The starting design was a 90-residue minibinder modelled against an ABM domain-containing protein from Bacilli, whose sequence here may represent a single domain. All structures and binding outcomes described below were predicted from models of the complex, and none was measured.

Target sequence: MIRVDFLYKVKTSDLPQMMKKFEESIQAEFQSTPSNVKIEMAFYKENETTLISLNIYYNSEKDYELRTKFERSQQGWLNIWFKENDIFELVSQNVFFVQ

Starting design: MIVASASSSSKYFYFSFDKKEAKKHSKKFAKDLKKEIKKFFKGRGKDEEVEEIFKLAAELEKVDDDEEIESYLVKLMIAVFRYFAALLMQ

Modelled complex:
Amino acid sequence: MIRVDFLYKVKTSDLPQMMKKFEESIQAEFQSTPSNVKIEMAFYKENETTLISLNIYYNSEKDYELRTKFERSQQGWLNIWFKENDIFELVSQNVFFVQ
Amino acid sequence: MIVASASSSSKYFYFSFDKKEAKKHSKKFAKDLKKEIKKFFKGRGKDEEVEEIFKLAAELEKVDDDEEIESYLVKLMIAVFRYFAALLMQ
């Protein structure tokens, strides 16, 4: 089992737009098997900015790679997450092997 | 299945969603989520985001099809995230 940890930084006033990105991301066109088995999300507000920790669990690194390839093959996914000068900064992304 | 927590200062919110277990026990998950949201936000009144969570939880209790169950589960997850985001903006 692996955990993929995403850390985002966003202006607190842009949180509604950030939540809209997550909402768009769950549309049927972006769903595939195998999928994740668990999600953790945490918010931490630092004045006018908010950190968003998103941890996504997959049964294997292969499951994560297949899912990511499927998502990134689609222009709609790229339009959500890979815009220039978007509202968020991806501070870090790390893969951990977990029990 | 589900863990939610917050700091007393309302600067920190955490949500854990075990999708595999929630699909297996979706009606229990819906009931437990409603209970946790009520407990977690006791005394904060009703707002639009809480009403959406309860609406989606009620729909999840009615469905038996695996694809519909998964669809409502991810919608519920997003509704909780939106509620936490709204609390941080206050």

The binder lay against the target in two ways. Its second strand and the flanking residues ran alongside a target strand, with binder Lys11, Phe13, Phe15, Phe17, Lys19 and Lys20 making backbone hydrogen bonds along the stretch from target Lys45 to Val37. Its fourth helix, from Val74 to Met89, covered a largely hydrophobic surface formed by that strand and by the target's helical residues Leu15, Met19, Phe22 and Ile26. Binder Arg82 added a salt bridge to target Glu23. Every mutation below was made in the binder.

The first design combined Asp18Gln and Leu88Phe and was predicted to bind about as tightly as the start. On the strand, Gln18 rested against target Lys38, which the aspartate had only grazed. Near the end of the helix, Phe88 kept the leucine's contacts with target Leu15, Phe43 and Lys45 and also reached Thr50. The binder's strand gained packing while neighbouring helix residues lost some, so the changes may have offset each other. The starting design remained the best design so far.

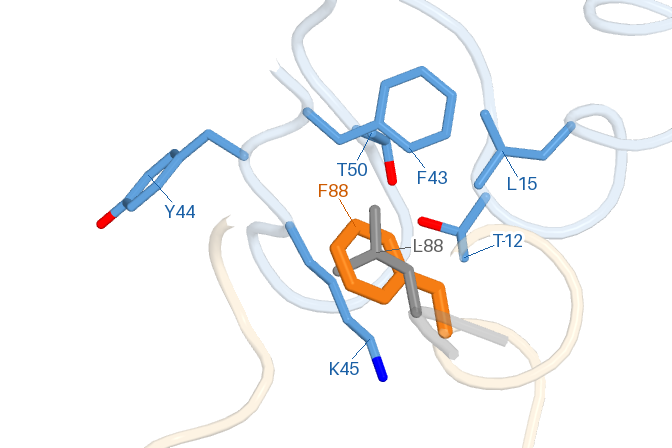
Leu88Phe among target Leu15, Phe43, Lys45 and Thr50, with the old side chain in gray, the new one in orange and target residues in blue. Throughout, dashed lines are the polar contacts of just the one model drawn; the text goes by what most predictions agree on, which may be fewer bonds.

With Met77Phe and Ala85Phe, predicted binding was much weaker. Position 77 exchanged its contact with target Ile39 for one with Ile26, and the ring at 85 met target Pro16 as well as Leu15 and Met19. Binder Val74, Ile78 and Phe84 each lost packing, suggesting that the added bulk kept the helix from seating closely. Neither mutation was retained.

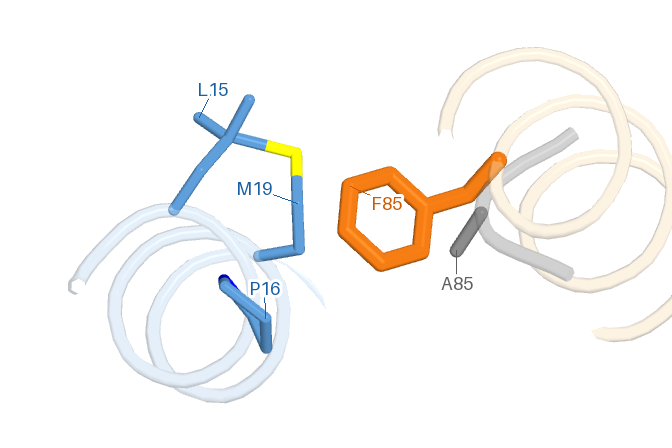
Ala85Phe near target Leu15, Pro16 and Met19, with the old binder laid onto the new pose.

Lys11Phe had a negative predicted effect and was set aside. This loop residue had formed a backbone hydrogen bond with target Lys45 at one end of the strand pairing. The phenylalanine lacked that bond and only brushed target Phe43, Tyr44 and Lys45, gaining little in return for its hydrophobic ring.

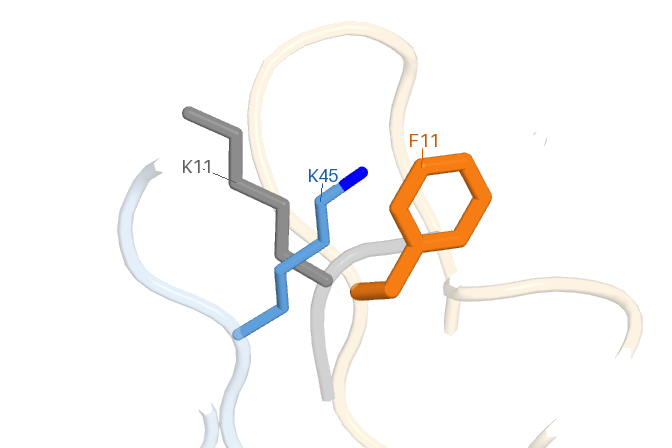
Lys11Phe beside target Lys45.

A design carrying Met77Ile and Phe81Tyr was predicted to bind far more weakly. Ile77 lost the methionine's contact with target Ile39, while Tyr81 still lay on target Met41. The strand gained some contacts, but binder Lys19 lost its hydrogen bond to target Ser35. A hydroxyl group may be costly in the nonpolar surroundings of position 81, although its effect could not be separated from that of Ile77.

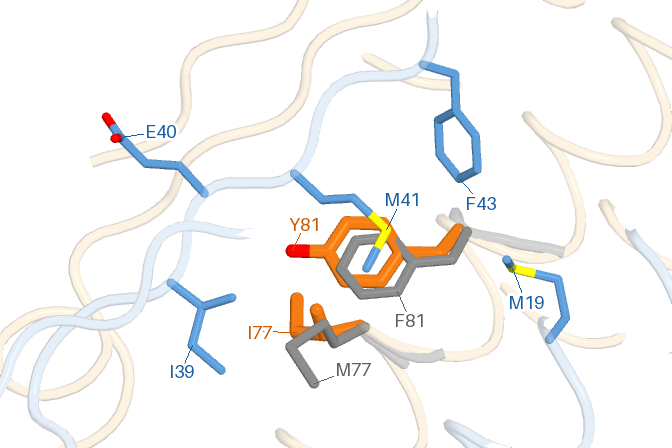
Phe81Tyr and Met77Ile with target Met19, Ile39, Met41 and Phe43.

Pairing Lys11Phe with Phe15Leu weakened predicted binding relative to the start. This time Phe11 kept the backbone bond to target Lys45 and packed against it, and binder Leu15 preserved the backbone bond to target Met41. Since Phe11 had been unfavourable alone, it may have accounted for the result, but a broken hydrogen bond could not be the whole explanation for its cost.

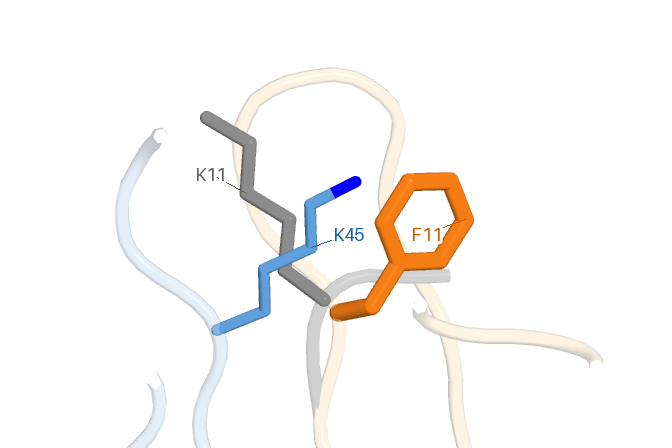
Lys11Phe and target Lys45 in the design that also carried Phe15Leu.

For Phe13Val with Phe15Val, the predicted effect was strongly negative. Both valines maintained the backbone bonds to target Phe43 and Met41, and Val13 also packed on Phe43. In the helix, Phe84 lost target Phe43, and Ala85 shifted from target Leu15 to Phe43. Shrinking two strand residues together may have removed support for the helix, even though valine generally suits a strand.

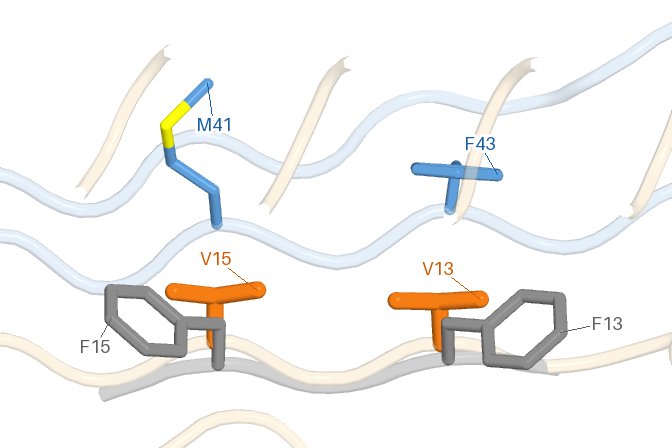
Phe13Val and Phe15Val opposite target Met41 and Phe43.

The combination of Glu70Arg, Phe84Leu and Leu88Asp was also predicted to bind much more weakly. Arg70, like the glutamate before it, barely reached the target near Ser35. Leu84 lost the ring's contact with target Phe43, and Asp88 gave up target Leu15 and Phe43 while forming a salt bridge with Lys45. The new charge pair probably could not repay the lost hydrophobic packing, though no single mutation could be held responsible.

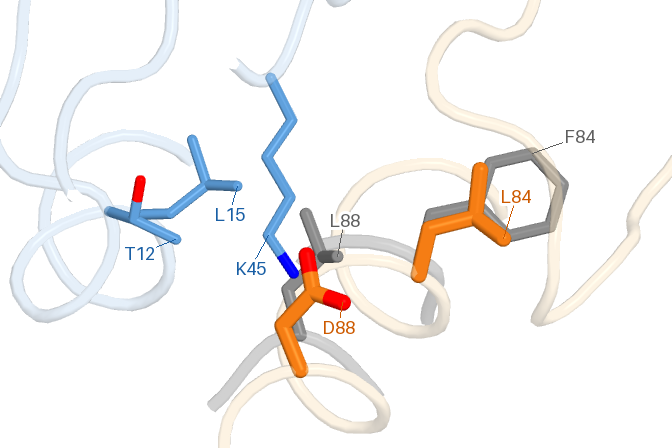
Leu88Asp and Phe84Leu with target Thr12, Leu15 and Lys45, the old binder laid onto the new pose.

Ile78Ala together with Arg82Leu had a large negative predicted effect. Ile78 had nestled against target Phe22, Glu23 and Ile26, while Arg82 had lain on target Met19 and paired with Glu23. The mutant could not be placed reliably, so its contacts were uncertain. Alanine would be expected to leave a gap against the target helix, and leucine cannot form a salt bridge.

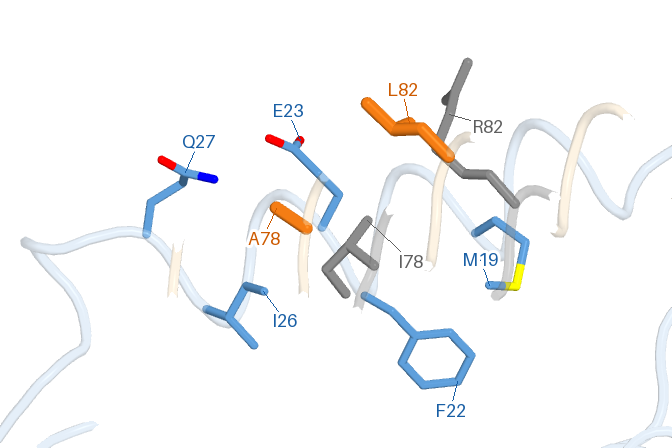
Ile78Ala and Arg82Leu facing target Met19, Phe22, Glu23 and Ile26.

On its own, Leu88Phe was predicted to bind more weakly than the start. The ring again touched target Leu15, Phe43, Lys45 and Thr50, but the hydrogen bond to Lys45 disappeared. Further along the helix, Ile78 lost target Phe22 and Arg82 lost target Met19. The larger residue appeared to disturb the fit, which suggested that Asp18Gln had compensated for it in the first design.

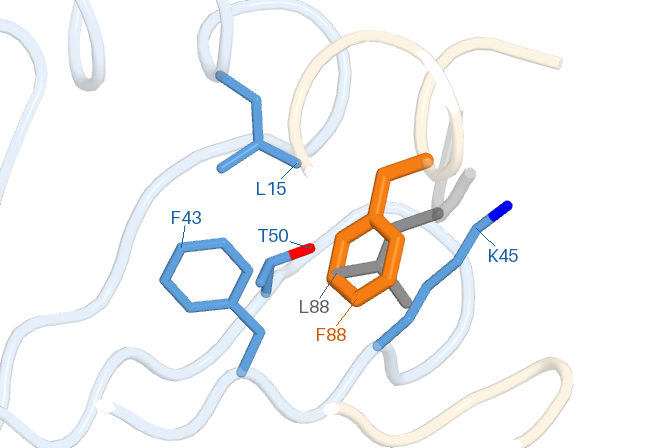
Leu88Phe with target Leu15, Phe43, Lys45 and Thr50.

Met77Tyr gave a negative predicted effect and was not kept. Tyrosine packed on target Ile39 just as methionine had, so the contacts offered no explanation. As with the earlier phenylalanine, an aromatic ring may have been too bulky here.

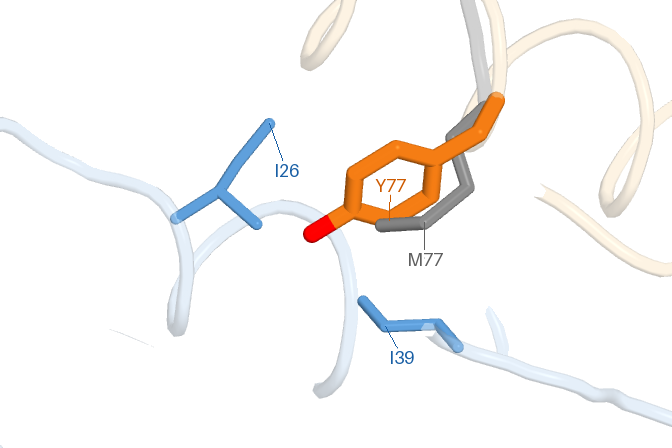
Met77Tyr near target Ile26 and Ile39.

The next design, with Tyr12His, Tyr14Leu and Ile78Leu, was predicted to bind more weakly. His12 still lay against target Tyr44, and Leu78 kept the contacts with target Phe22, Glu23 and Ile26. The clearest change was at position 14, where leucine lost the tyrosine's hydrogen bond and packing with target Glu40. Binder Ser16 took up both interactions, perhaps incompletely, and the start remained the best design so far.

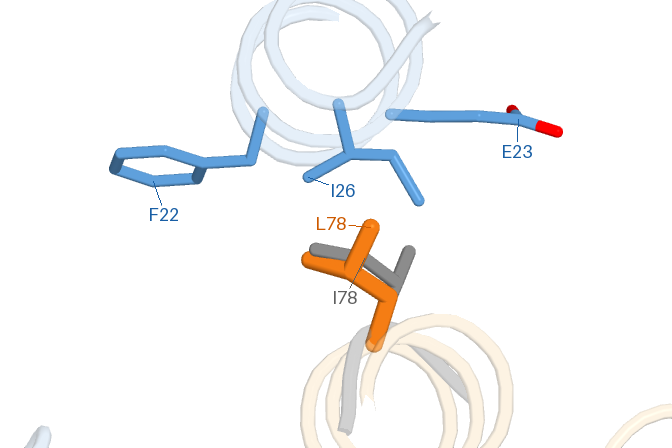
Ile78Leu against target Phe22, Glu23 and Ile26.

With Lys75Arg and Met77Val, the binder was predicted to bind more tightly. Arg75 only skimmed target Ile26, as the lysine had, and Val77 made less contact with target Ile39 than the methionine. Neither residue's contacts explained the gain. A compact side chain at 77 may have eased the fit, but the earlier isoleucine design had fared poorly and valine was never tested alone. Both mutations were carried forward in the new best design so far.

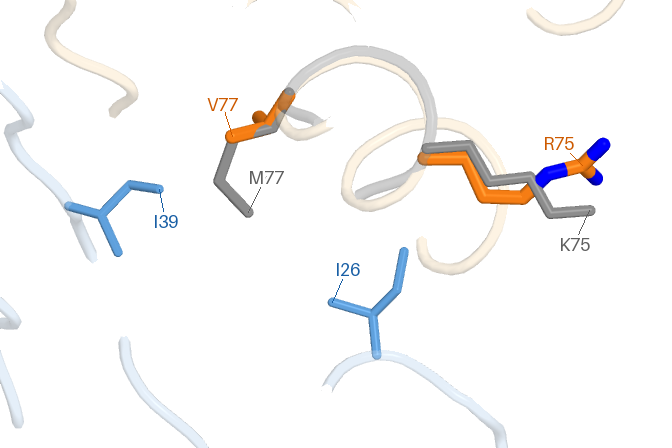
Met77Val and Lys75Arg with target Ile26 and Ile39.

Adding Phe17Val had a positive predicted effect, and this mutation was kept as well. The valine retained the backbone bond to target Ile39 but gave up the ring's packing against it. Binder Lys19 gained a hydrogen bond to target Asn36, and Arg75 settled onto target Ile26. A smaller, strand-favouring residue may have allowed the surrounding parts of the binder to approach more closely.

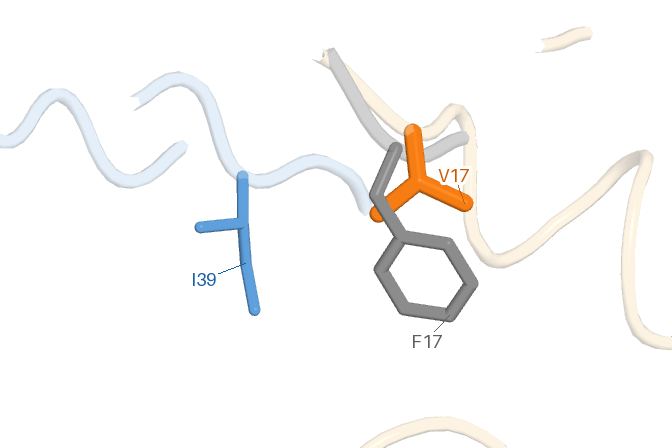
Phe17Val beside target Ile39.

Against this new reference, Tyr12Ala with Ala85Asp was predicted to bind far more weakly. The model gave no dependable placement for the binder. Tyr12 had covered target Tyr44, and Ala85 had fitted against target Leu15 and Met19. Removing the ring and placing a charge against hydrophobic side chains were both plausible causes.

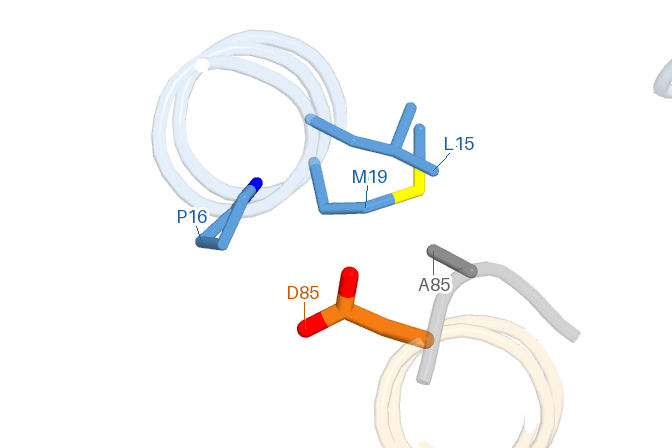
Ala85Asp near target Leu15, Pro16 and Met19.

The single mutation Glu70Leu had a strongly negative predicted effect and also left the binding position uncertain. In the best design so far, Glu70 formed a hydrogen bond with Ser35 in a target loop. A leucine side chain cannot make this bond, and its loss may have loosened that end of the helix.

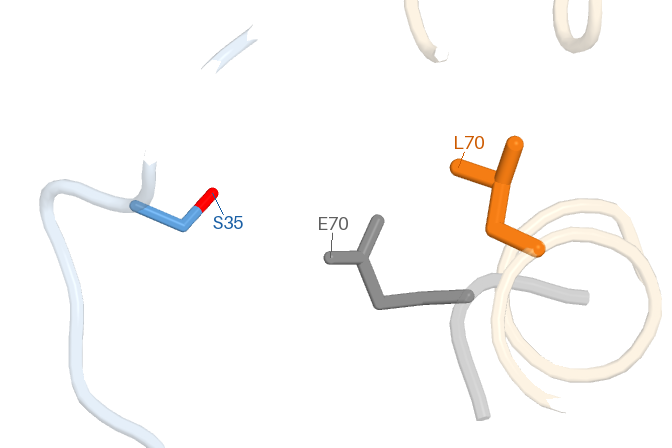
Glu70Leu near target Ser35.

Phe15Asn was predicted to bind much more weakly. The backbone bond to target Met41 survived, and some contacts appeared elsewhere, including the salt bridge between binder Arg82 and target Glu23, so the contacts did not account for the decline. Position 15 may need a sizeable hydrophobic side chain to support the binder's own fold, a reading consistent with the earlier valine design.

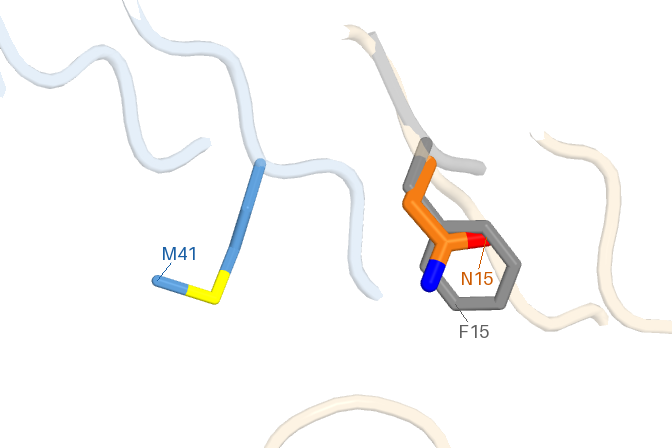
Phe15Asn opposite target Met41.

Lys19Phe with Glu70Gln weakened predicted binding. Binder Phe19 kept the backbone bond to target Val37 and the packing on Val37 and Ile39, but lost the lysine's hydrogen bonds and packing with target Asn36. Gln70 no longer bonded to target Ser35. Both mutations thus removed polar links to the same target loop, a likely reason for the result, and neither was retained.

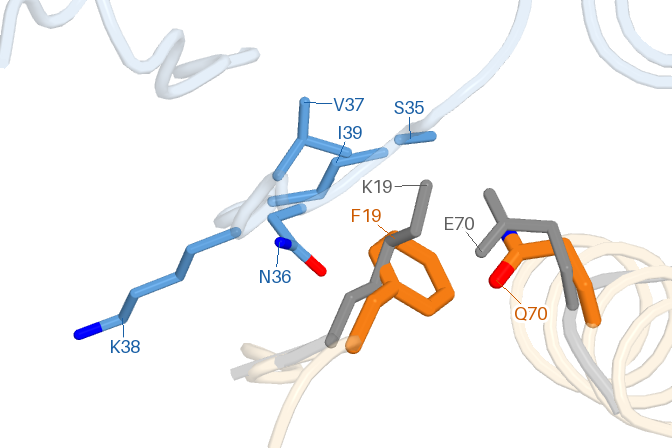
Lys19Phe and Glu70Gln along target Ser35 to Ile39.

For Ser9Asn, Phe15Leu and Val74Asp together, the predicted effect was positive, and the design became the best so far. Position 9 stayed clear of the target, binder Leu15 kept the backbone bond to target Met41, and Asp74 lay against target Ile26 as the valine had. Binder Tyr14 and Lys19 each lost an interaction, so the contacts gave no reason for the gain, and it could not be assigned to one mutation. Leucine did appear sufficient at position 15, where asparagine had not been.

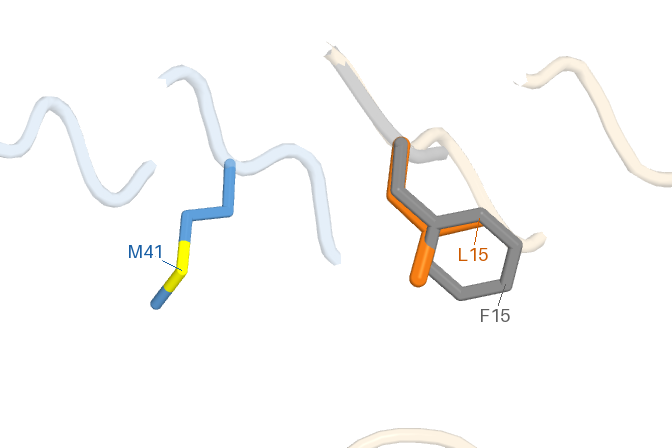
Phe15Leu opposite target Met41.

Leu88Lys, made on that design, was predicted to bind more weakly and was dropped. The leucine had packed among target Leu15, Phe43 and Lys45 and bonded to Lys45, whereas the lysine made no lasting contact. Binder Ala85 and Met89 also lost packing. A positive charge probably suited neither the hydrophobic patch nor the nearby target lysine.

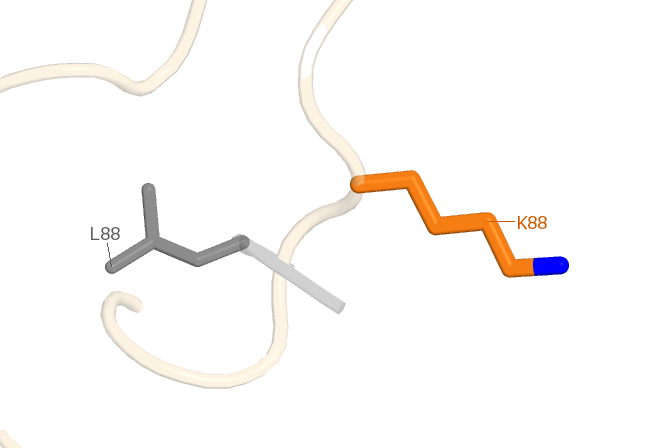
Leu88Lys with the old binder laid onto the new pose and no target residue close enough to be drawn.

The best design overall carried Ser9Asn, Phe15Leu, Phe17Val, Val74Asp, Lys75Arg and Met77Val. It was predicted to bind far more tightly than the start, and its interface was modelled with confidence.

Final design: MIVASASSNSKYFYLSVDKKEAKKHSKKFAKDLKKEIKKFFKGRGKDEEVEEIFKLAAELEKVDDDEEIESYLDRLVIAVFRYFAALLMQ

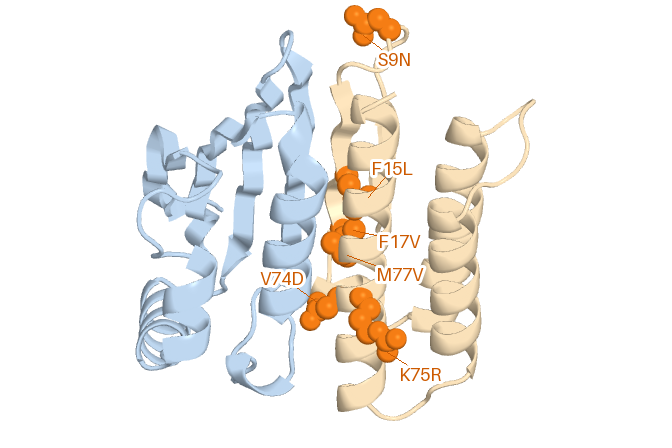
The final complex, with the target in pale blue, the binder in pale orange and side chains that differ from the start as orange spheres.

Taken together, the predictions favoured a binder that paired its backbone with the target strand from Val37 to Lys45 and laid a closely fitting helix over the adjacent hydrophobic surface. On the binder's strand, they favoured valine over phenylalanine at 17 and a sizeable hydrophobic residue, leucine or phenylalanine, at 15. Aromatic residues stayed at 12 to 14, with Tyr14 bonding to target Glu40. The helix relied on Ile78 against target Phe22 and Ile26, Phe81 on Met41, Phe84 on Phe43, a small Ala85 against Leu15 and Met19, and Leu88 among Leu15, Phe43 and Lys45. Binder Arg82 and Met89 extended this packing, although several of these positions were changed only in combination and Met89 not at all. At the polar edges, the predictions favoured lysine at binder positions 11 and 19, and Glu70 facing target Ser35.

The models argued against aromatic bulk at binder positions 77, 85 and 88, charge at 85 or 88, a small polar residue at 15, and hydrophobic replacements at 11, 19 or 70. Added contacts were a poor guide on their own, since enlarging one side chain often cost packing elsewhere along the helix.